# Designing a minibinder for a halobacterial inorganic pyrophosphatase

The target, inorganic pyrophosphatase from Halobacteria: MTGPLNLVTDVEQDFENGSVPETFMGVQTIPMGSRIKYEYRQEIPGIILDRMLHSEVRYPGGYGFIPQTNAGDGDPLDVLVLLEDPLLPGTVLEVQPVGVLRMLDDGEDDDKIVAKPVDEPRLDHVESREDIPEHERAEIEEFFKTYKNLEDDPDVVTNGIGPAEEAYDIVESGAERFTEES

The starting binder, 94 residues long: SEEEEIKKLEKEIAELFKEYEELLAKESEEKLKEFLKFKKVAEEYIEINKEKNLKKALKWVLNALKKMKYMEPDEIVKFAANVKKALEKKIKKQ

Co-folded model of the target and the binder:
């Protein structure tokens, strides 16, 4: 390695056809249960403190991004990983998408891929949104709708968690955009 | 040019509205009626921004319409109602 690892570009993905269930690498930046909003900055590179959230809210899972994707704005797709315990910022893991939180943040597409760790037997039964308890889905949606209410309070619109197939399509499109723009 | 980009956005928005109106009309008169309430507010939002921020307003509306692509008719109606509420707040702030 001749320079600092860029977690957006250098974490190898295998988005090729034929993997079932489809899986990919994700990078965790914000631990589950955290009120600390860490961010990854490619130019450093490294994890920086963006801010302490201004509300008494906690991330409902491990939050981060999907390397080698482009959400349409030049940034990687966001991912929320279903976890029982927090992961260190910078942790790379293999995940399987199980849904997508459909979200607009003041008119900008801000979907959150919802995923599970590949090697987690407690979640073996979770393949799509219907397998996530209804209240847990509601808590995820509520967090992202409201966590900025005491900050800039943007107009956030959500519409529940879409099924795994929708998430697969979004990740595939993001991978294609990244390849085309690289 | 910016004028050509705006016309493209307007055309795409009109096409998506037409598509969803036809889909919802086949579902029920009530679903179409609810969607049209959203459409009216979206058009009002674009109109009040026509002198400033027109491109931004068009992109705002277009992004909402594009997100409906993967939704079932009931989900489209619910999402449209939520988007309508968000747009109404933006209109009041102006």
């Amino acid at each position: 390695m001749t320079g600092p690892l860029n977690l957006v570009t250098d974490v190898e993905q295998d988005f090729e056809n034929g993997s079932v269930p489809e899986t990919f690498m994700g990078v965790q930046t914000i631990p589950m249960g955290s009120r600390i909003k860490y961010e990854y900055r490619q130019e450093i590179p490294g994890i920086i403190l963006d801010r302490m959230l201004h509300s008494e809210v906690r991330y409902p899972g491990g939050y981060g991004f999907i390397p080698q994707t482009n959400a349409g704005d030049g940034d990687p797709l966001d991912v929320l990983v279903l976890l029982e315990d927090p992961l260190l910022p910078g942790t790379v893991l293999e995940v399987q998408p199980v849904g997508v939180l459909r979200m607009l943040d003041d008119g900008e597409d801000d979907d959150k891929i919802v995923a599970k760790p590949v090697d987690e037997p407690r979640l073996d039964h979770v393949e799509s949104r219907e397998d996530i308890p209804e209240h847990e889905r509601a808590e995820i949606e509520e967090f992202f709708k409201t966590y900025k209410n005491l900050e800039d309070d943007p107009d956030v619109v959500t519409n529940g968690i879409g099924p795994a197939e929708e998430a697969y399509d979004i990740v595939e499109s993001g991978a294609e955009r990244f390849t085309e723009e690289s | 040019s910016e004028e050509e980009e705006i016309k493209k956005l307007e055309k795409e928005i009109a096409e998506l509205f037409k598509e969803y109106e036809e889909l919802l009309a086949k579902e029920s008169e009530e679903k179409l009626k609810e969607f049209l309430k959203f459409k009216k507010v979206a058009e009002e939002y674009i109109e009040i921004n026509k002198e400033k921020n027109l491109k931004k307003a068009l992109k705002w509306v277009l992004n909402a319409l594009k997100k409906m692509k993967y939704m079932e008719p009931d989900e489209i109606v619910k999402f449209a109602a939520n988007v309508k509420k968000a747009l109404e707040k933006k209109i009041k702030k102006q």

The target site centres on two strands, R102–L104 and V157–N159, where L104 and V157 offer a hydrophobic patch. Nearby loops carry acids, including D106, D109, D111 and D155. The binder meets this surface with helices 3 and 4 and the loop between them. Every residue numbered above 100 is the target's, and the rest are the binder's.

All structures and binding outcomes here are computational estimates, and none has been measured. Each candidate is made from, and compared with, the best design so far, called the working design.

## Candidate 1

What follows from F79→E and V83→L, both in helix 4?

Prediction: The modelled interface deteriorates sharply. F79 lies against target L104, V157, T158 and N159, whereas glutamate reaches only N159, to which it hydrogen-bonds. Position 83 makes only glancing contact either way. Replacing a ring with a charge beside the hydrophobic patch is the likely cost, though the mutations are not separated.

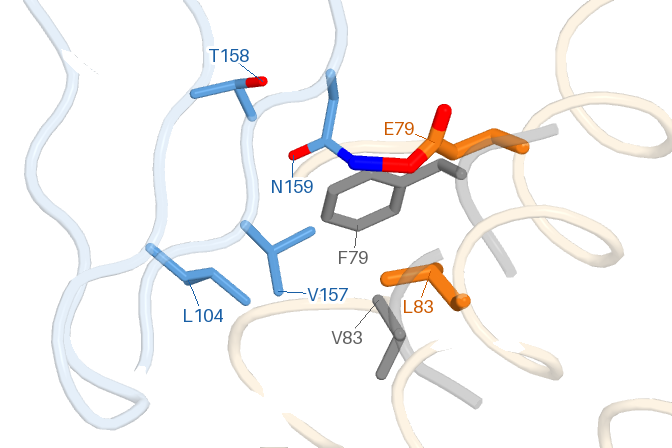
F79→E and V83→L beside target L104, V157, T158 and N159, with old side chains gray, new ones orange and target residues blue. Throughout, dashed lines are the polar contacts of just the one model drawn; the discussion ignores those that don't recur across predictions.

## Candidate 2

How does the binder fare with E10→L in helix 1 and K90→L in helix 4?

Prediction: It is predicted to bind better and becomes the working design. The contacts do not explain why: position 10 has no lasting contact with the target, and L90 gives up salt bridges to D106 and D155, merely brushing the latter.

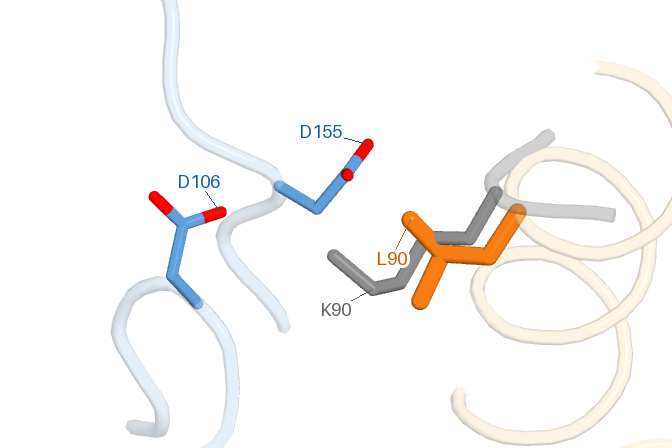
K90→L beside target D106 and D155.

## Candidate 3

What happens with M71→Q in the loop and F79→Y?

Prediction: Predicted affinity falls steeply. Q71 still rests against target R102 and now hydrogen-bonds to N159. Y79 keeps the ring's contacts except T158. Its hydroxyl may be awkward to bury, but these small contact changes hardly account for so large a drop.

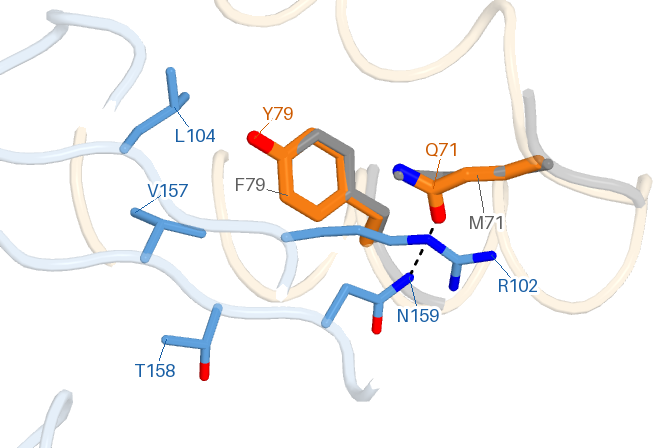
F79→Y and M71→Q with target R102, L104, V157, T158 and N159.

## Candidate 4

What is the effect of A64→K in helix 3 with K93→Y in helix 4?

Prediction: This candidate is predicted to bind worse. A64 grazes target L104, while the longer K64 forms a salt bridge with D109. Y93 loses a faint contact with D155. The binder also shifts, taking W60 off D106 and G107 and breaking N63's hydrogen bond to the G107 backbone, losses that may outweigh the new bridge.

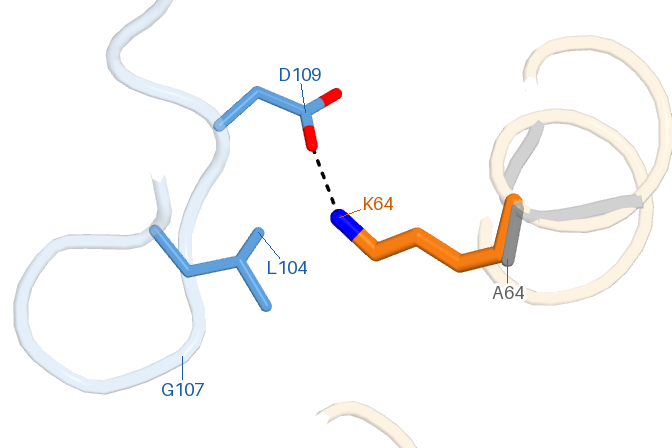
A64→K near target L104, G107 and D109, with the old binder laid onto the new pose.

## Candidate 5

What do L9→M in helix 1 and K78→Q in helix 4 do?

Prediction: The modelled interface improves, and both mutations are carried forward. Position 9 makes no persistent target contact, and position 78 only skims N159 before and after. Binder K59 gains a salt bridge to target E108, so the benefit may be indirect.

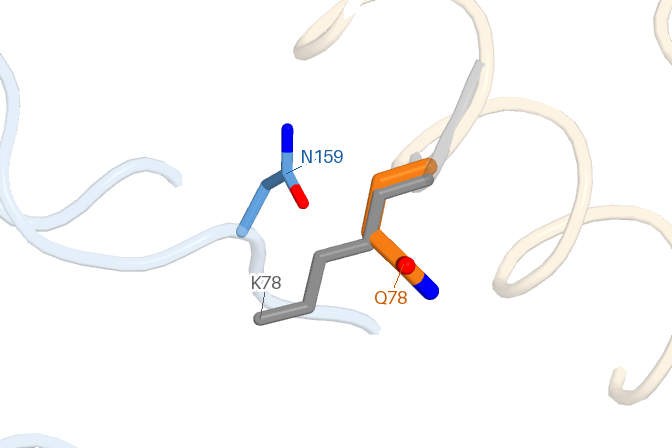
K78→Q beside target N159.

## Candidate 6

How does the design respond to A64→S and K67→Y in helix 3?

Prediction: It is predicted to bind far worse. S64, like alanine, only grazes target L104. Y67 packs along R102–L104 and hydrogen-bonds to the M103 backbone, but it replaces lysine's salt bridges to D109 and D111 with hydrogen bonds. Binder E75 also loses its bridge to R102. Extra packing seems a poor substitute for positive charge beside these acids.

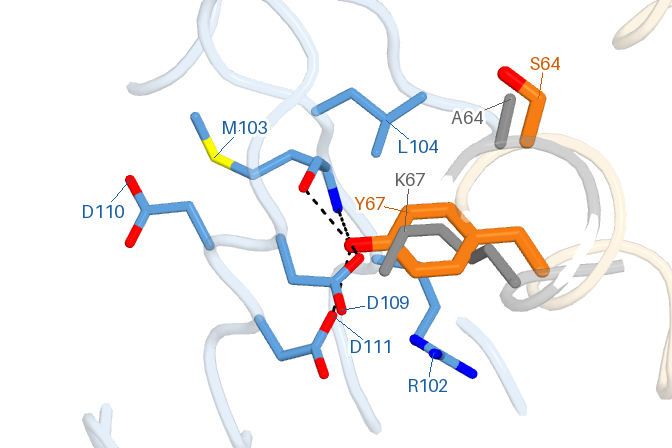
K67→Y and A64→S with target R102–L104 and D109–D111.

## Candidate 7

What comes of W60→Y in helix 3 together with L90→K?

Prediction: Predicted affinity rises, making this the working design. Y60 keeps tryptophan's packing against target D106 and G107 and adds packing and a hydrogen bond with D155. The restored K90 again bridges D106 and D155. Elsewhere, K56 pairs with D106, K93 pairs with D153, and N82 hydrogen-bonds to N159. A hydroxyl and a positive charge plausibly suit these acidic loops, but neither mutation can be credited alone.

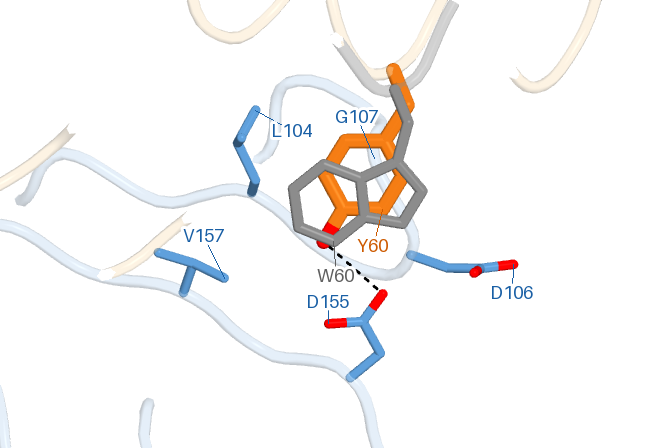
W60→Y among target L104, D106, G107, D155 and V157.

## Candidate 8

What if helix 3 takes N63→G and K67→P?

Prediction: The modelled interface deteriorates greatly. G63 loses the hydrogen bond to the target's G107 backbone. P67 loses the bridges to D109 and D111 and retains only a trace of contact with L104. Both new residues also tend to destabilize helices, which may compound the damage.

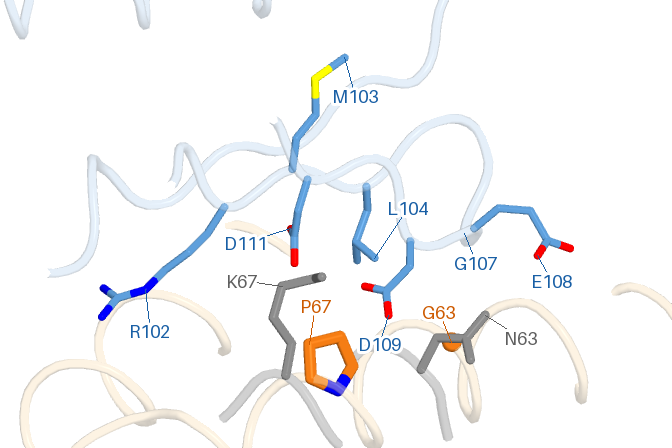
K67→P and N63→G with target R102–L104, G107–D109 and D111.

## Candidate 9

Where do Y60→S and F79→N leave the binder?

Prediction: Predicted affinity falls. S60 loses tyrosine's hold on target D106, G107 and D155, while N79 leaves L104 and V157 and scarcely reaches N159. The binder settles into a different position, suggesting that one or both rings help to seat it.

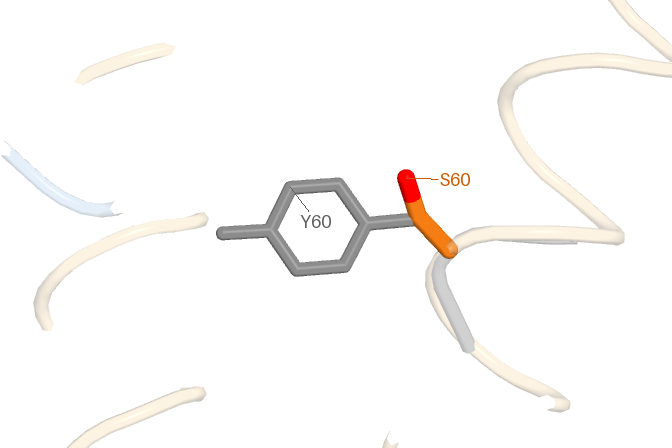
Y60→S, with the old binder laid onto the new pose and no target residue near enough to draw.

## Candidate 10

What does M71→Q do when paired with K93→D?

Prediction: Predicted affinity is essentially unchanged, and the working design stays. Q71 remains against target R102 and adds a hydrogen bond to N159. D93 turns a salt bridge with D153 into a meeting of like charges. Unless the effects cancel, both positions are tolerant, which points to F79→Y as the likelier problem in candidate 3.

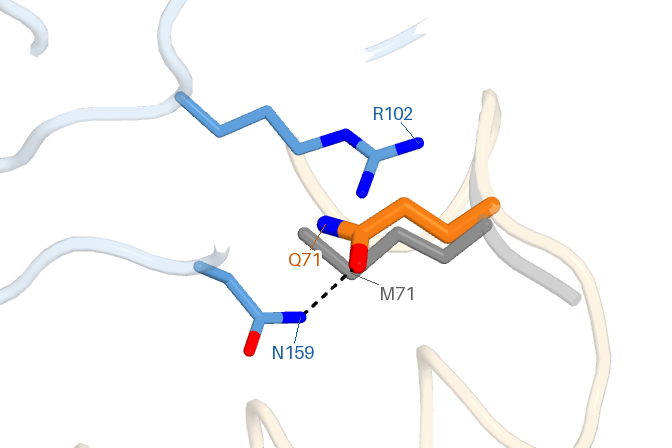
M71→Q beside target R102 and N159.

## Candidate 11

How do K59→R and K67→L, both in helix 3, affect the design?

Prediction: It is predicted to bind worse. R59 keeps its charge but loses the bridge to target E108. L67 still packs against L104, yet leaves R102 and cannot pair with D109 or D111. Lysine probably suits position 67 by combining a hydrocarbon stem with a charged tip, though R59 may share the blame.

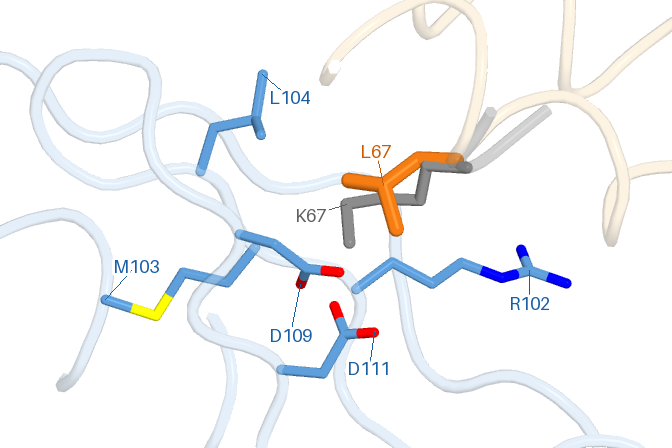
K67→L with target R102–L104, D109 and D111.

## Candidate 12

What results from K56→R in helix 3 and V83→A?

Prediction: There is a large fall in predicted affinity. R56 fails to keep lysine's bridge to target D106, and the smaller A83 loses a light touch on L104. N82's hydrogen bond to N159 also disappears. Side-chain shape may matter at 56, or valine may support the surrounding packing; this pair cannot distinguish the two.

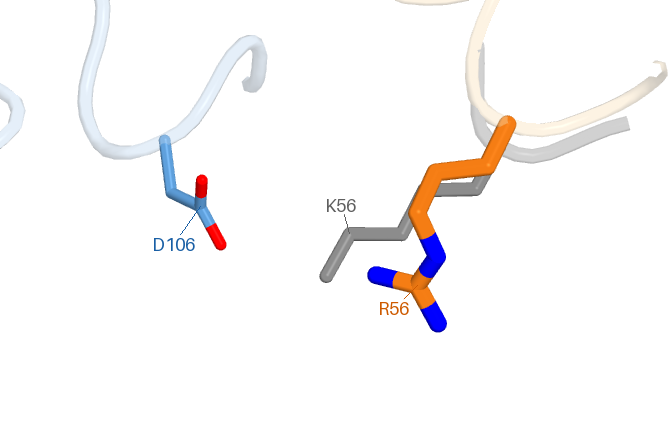
K56→R near target D106.

## Candidate 13

What changes with M71→E and K90→R?

Prediction: The modelled interface deteriorates, even though E71 gains a salt bridge to target R102 and a hydrogen bond to N159. R90 keeps the bridges to D106 and D155 but no longer packs against D155. Y70 loses I170 and N82 loses its bond to N159, so the new contacts may come at the expense of existing ones.

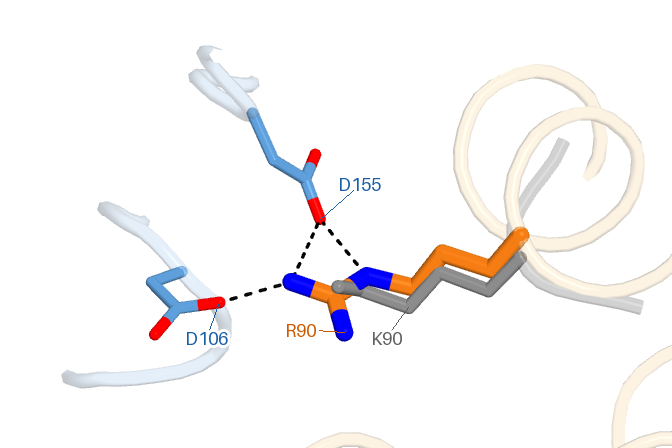
K90→R beside target D106 and D155.

## Candidate 14

How does helix 4 take E75→T and K90→T?

Prediction: This candidate is predicted to bind much worse. E75 bridges target R102 and R129, and K90 bridges D106 and D155; short, neutral threonines keep none of these pairs. The backbone hydrogen bond between position 75 and N159 goes too. Since candidate 2 tolerates losing K90, E75→T is the stronger suspect, though the designs differ elsewhere.

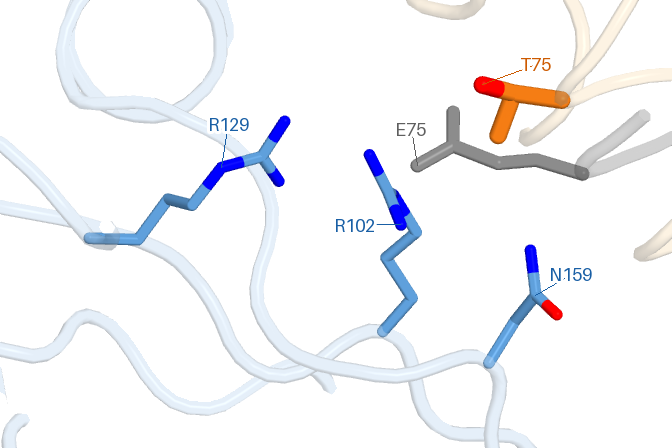
E75→T with target R102, R129 and N159.

## Candidate 15

What about L87→M and K92→A in helix 4?

Prediction: The modelled interface holds about level, and neither mutation is kept. Neither position engages the target consistently, before or after. Y60 trades packing against D106 for packing against L104, with no evident consequence.

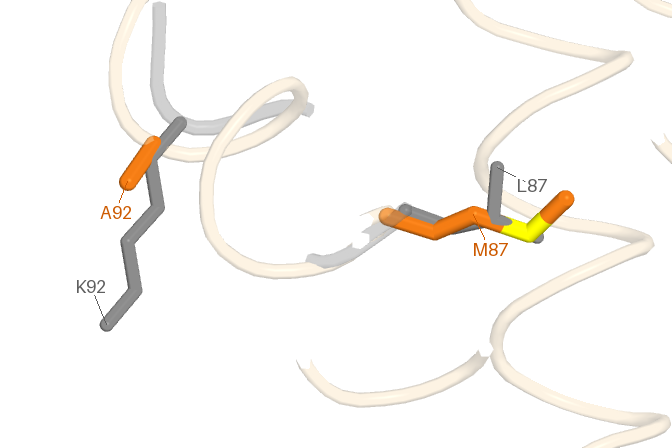
L87→M and K92→A, with no target residue near enough to draw.

## What this target wants from a binder

The best design is candidate 7: SEEEEIKKMLKEIAELFKEYEELLAKESEEKLKEFLKFKKVAEEYIEINKEKNLKKALKYVLNALKKMKYMEPDEIVQFAANVKKALEKKIKKQ

It carries L9→M, E10→L, W60→Y and K78→Q, with position 90 back to lysine. Its interface is modelled with confidence, and it is predicted to bind far better than the starting binder.

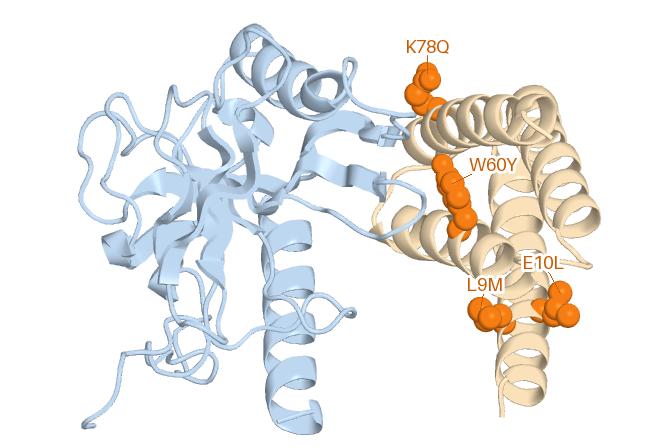
The whole final complex, with the target pale blue, the binder pale orange and side chains that differ from the start as orange spheres.

Because mutations come in pairs, preferences at single positions are inferences. The predictions favor phenylalanine at 79 over the target's L104 and V157, lysine at 67 reaching D109 and D111, and glutamate at 75 facing R102 and R129. Along the acidic loops, they favor tyrosine at 60, asparagine at 63 and lysines at 56 and 59. Lysine at 90 suits the design with Y60, although leucine serves alongside W60. Positions 87, 92 and perhaps 93 appear more forgiving.

The predictions disfavor polar substitutions at 79, even tyrosine, along with uncharged residues at 67 or 75 and helix breakers in helix 3. Every candidate that swaps an interface lysine for arginine, or changes A64 or V83, also fares worse. Overall, they favor preserving the existing fit over adding a salt bridge that may disturb it.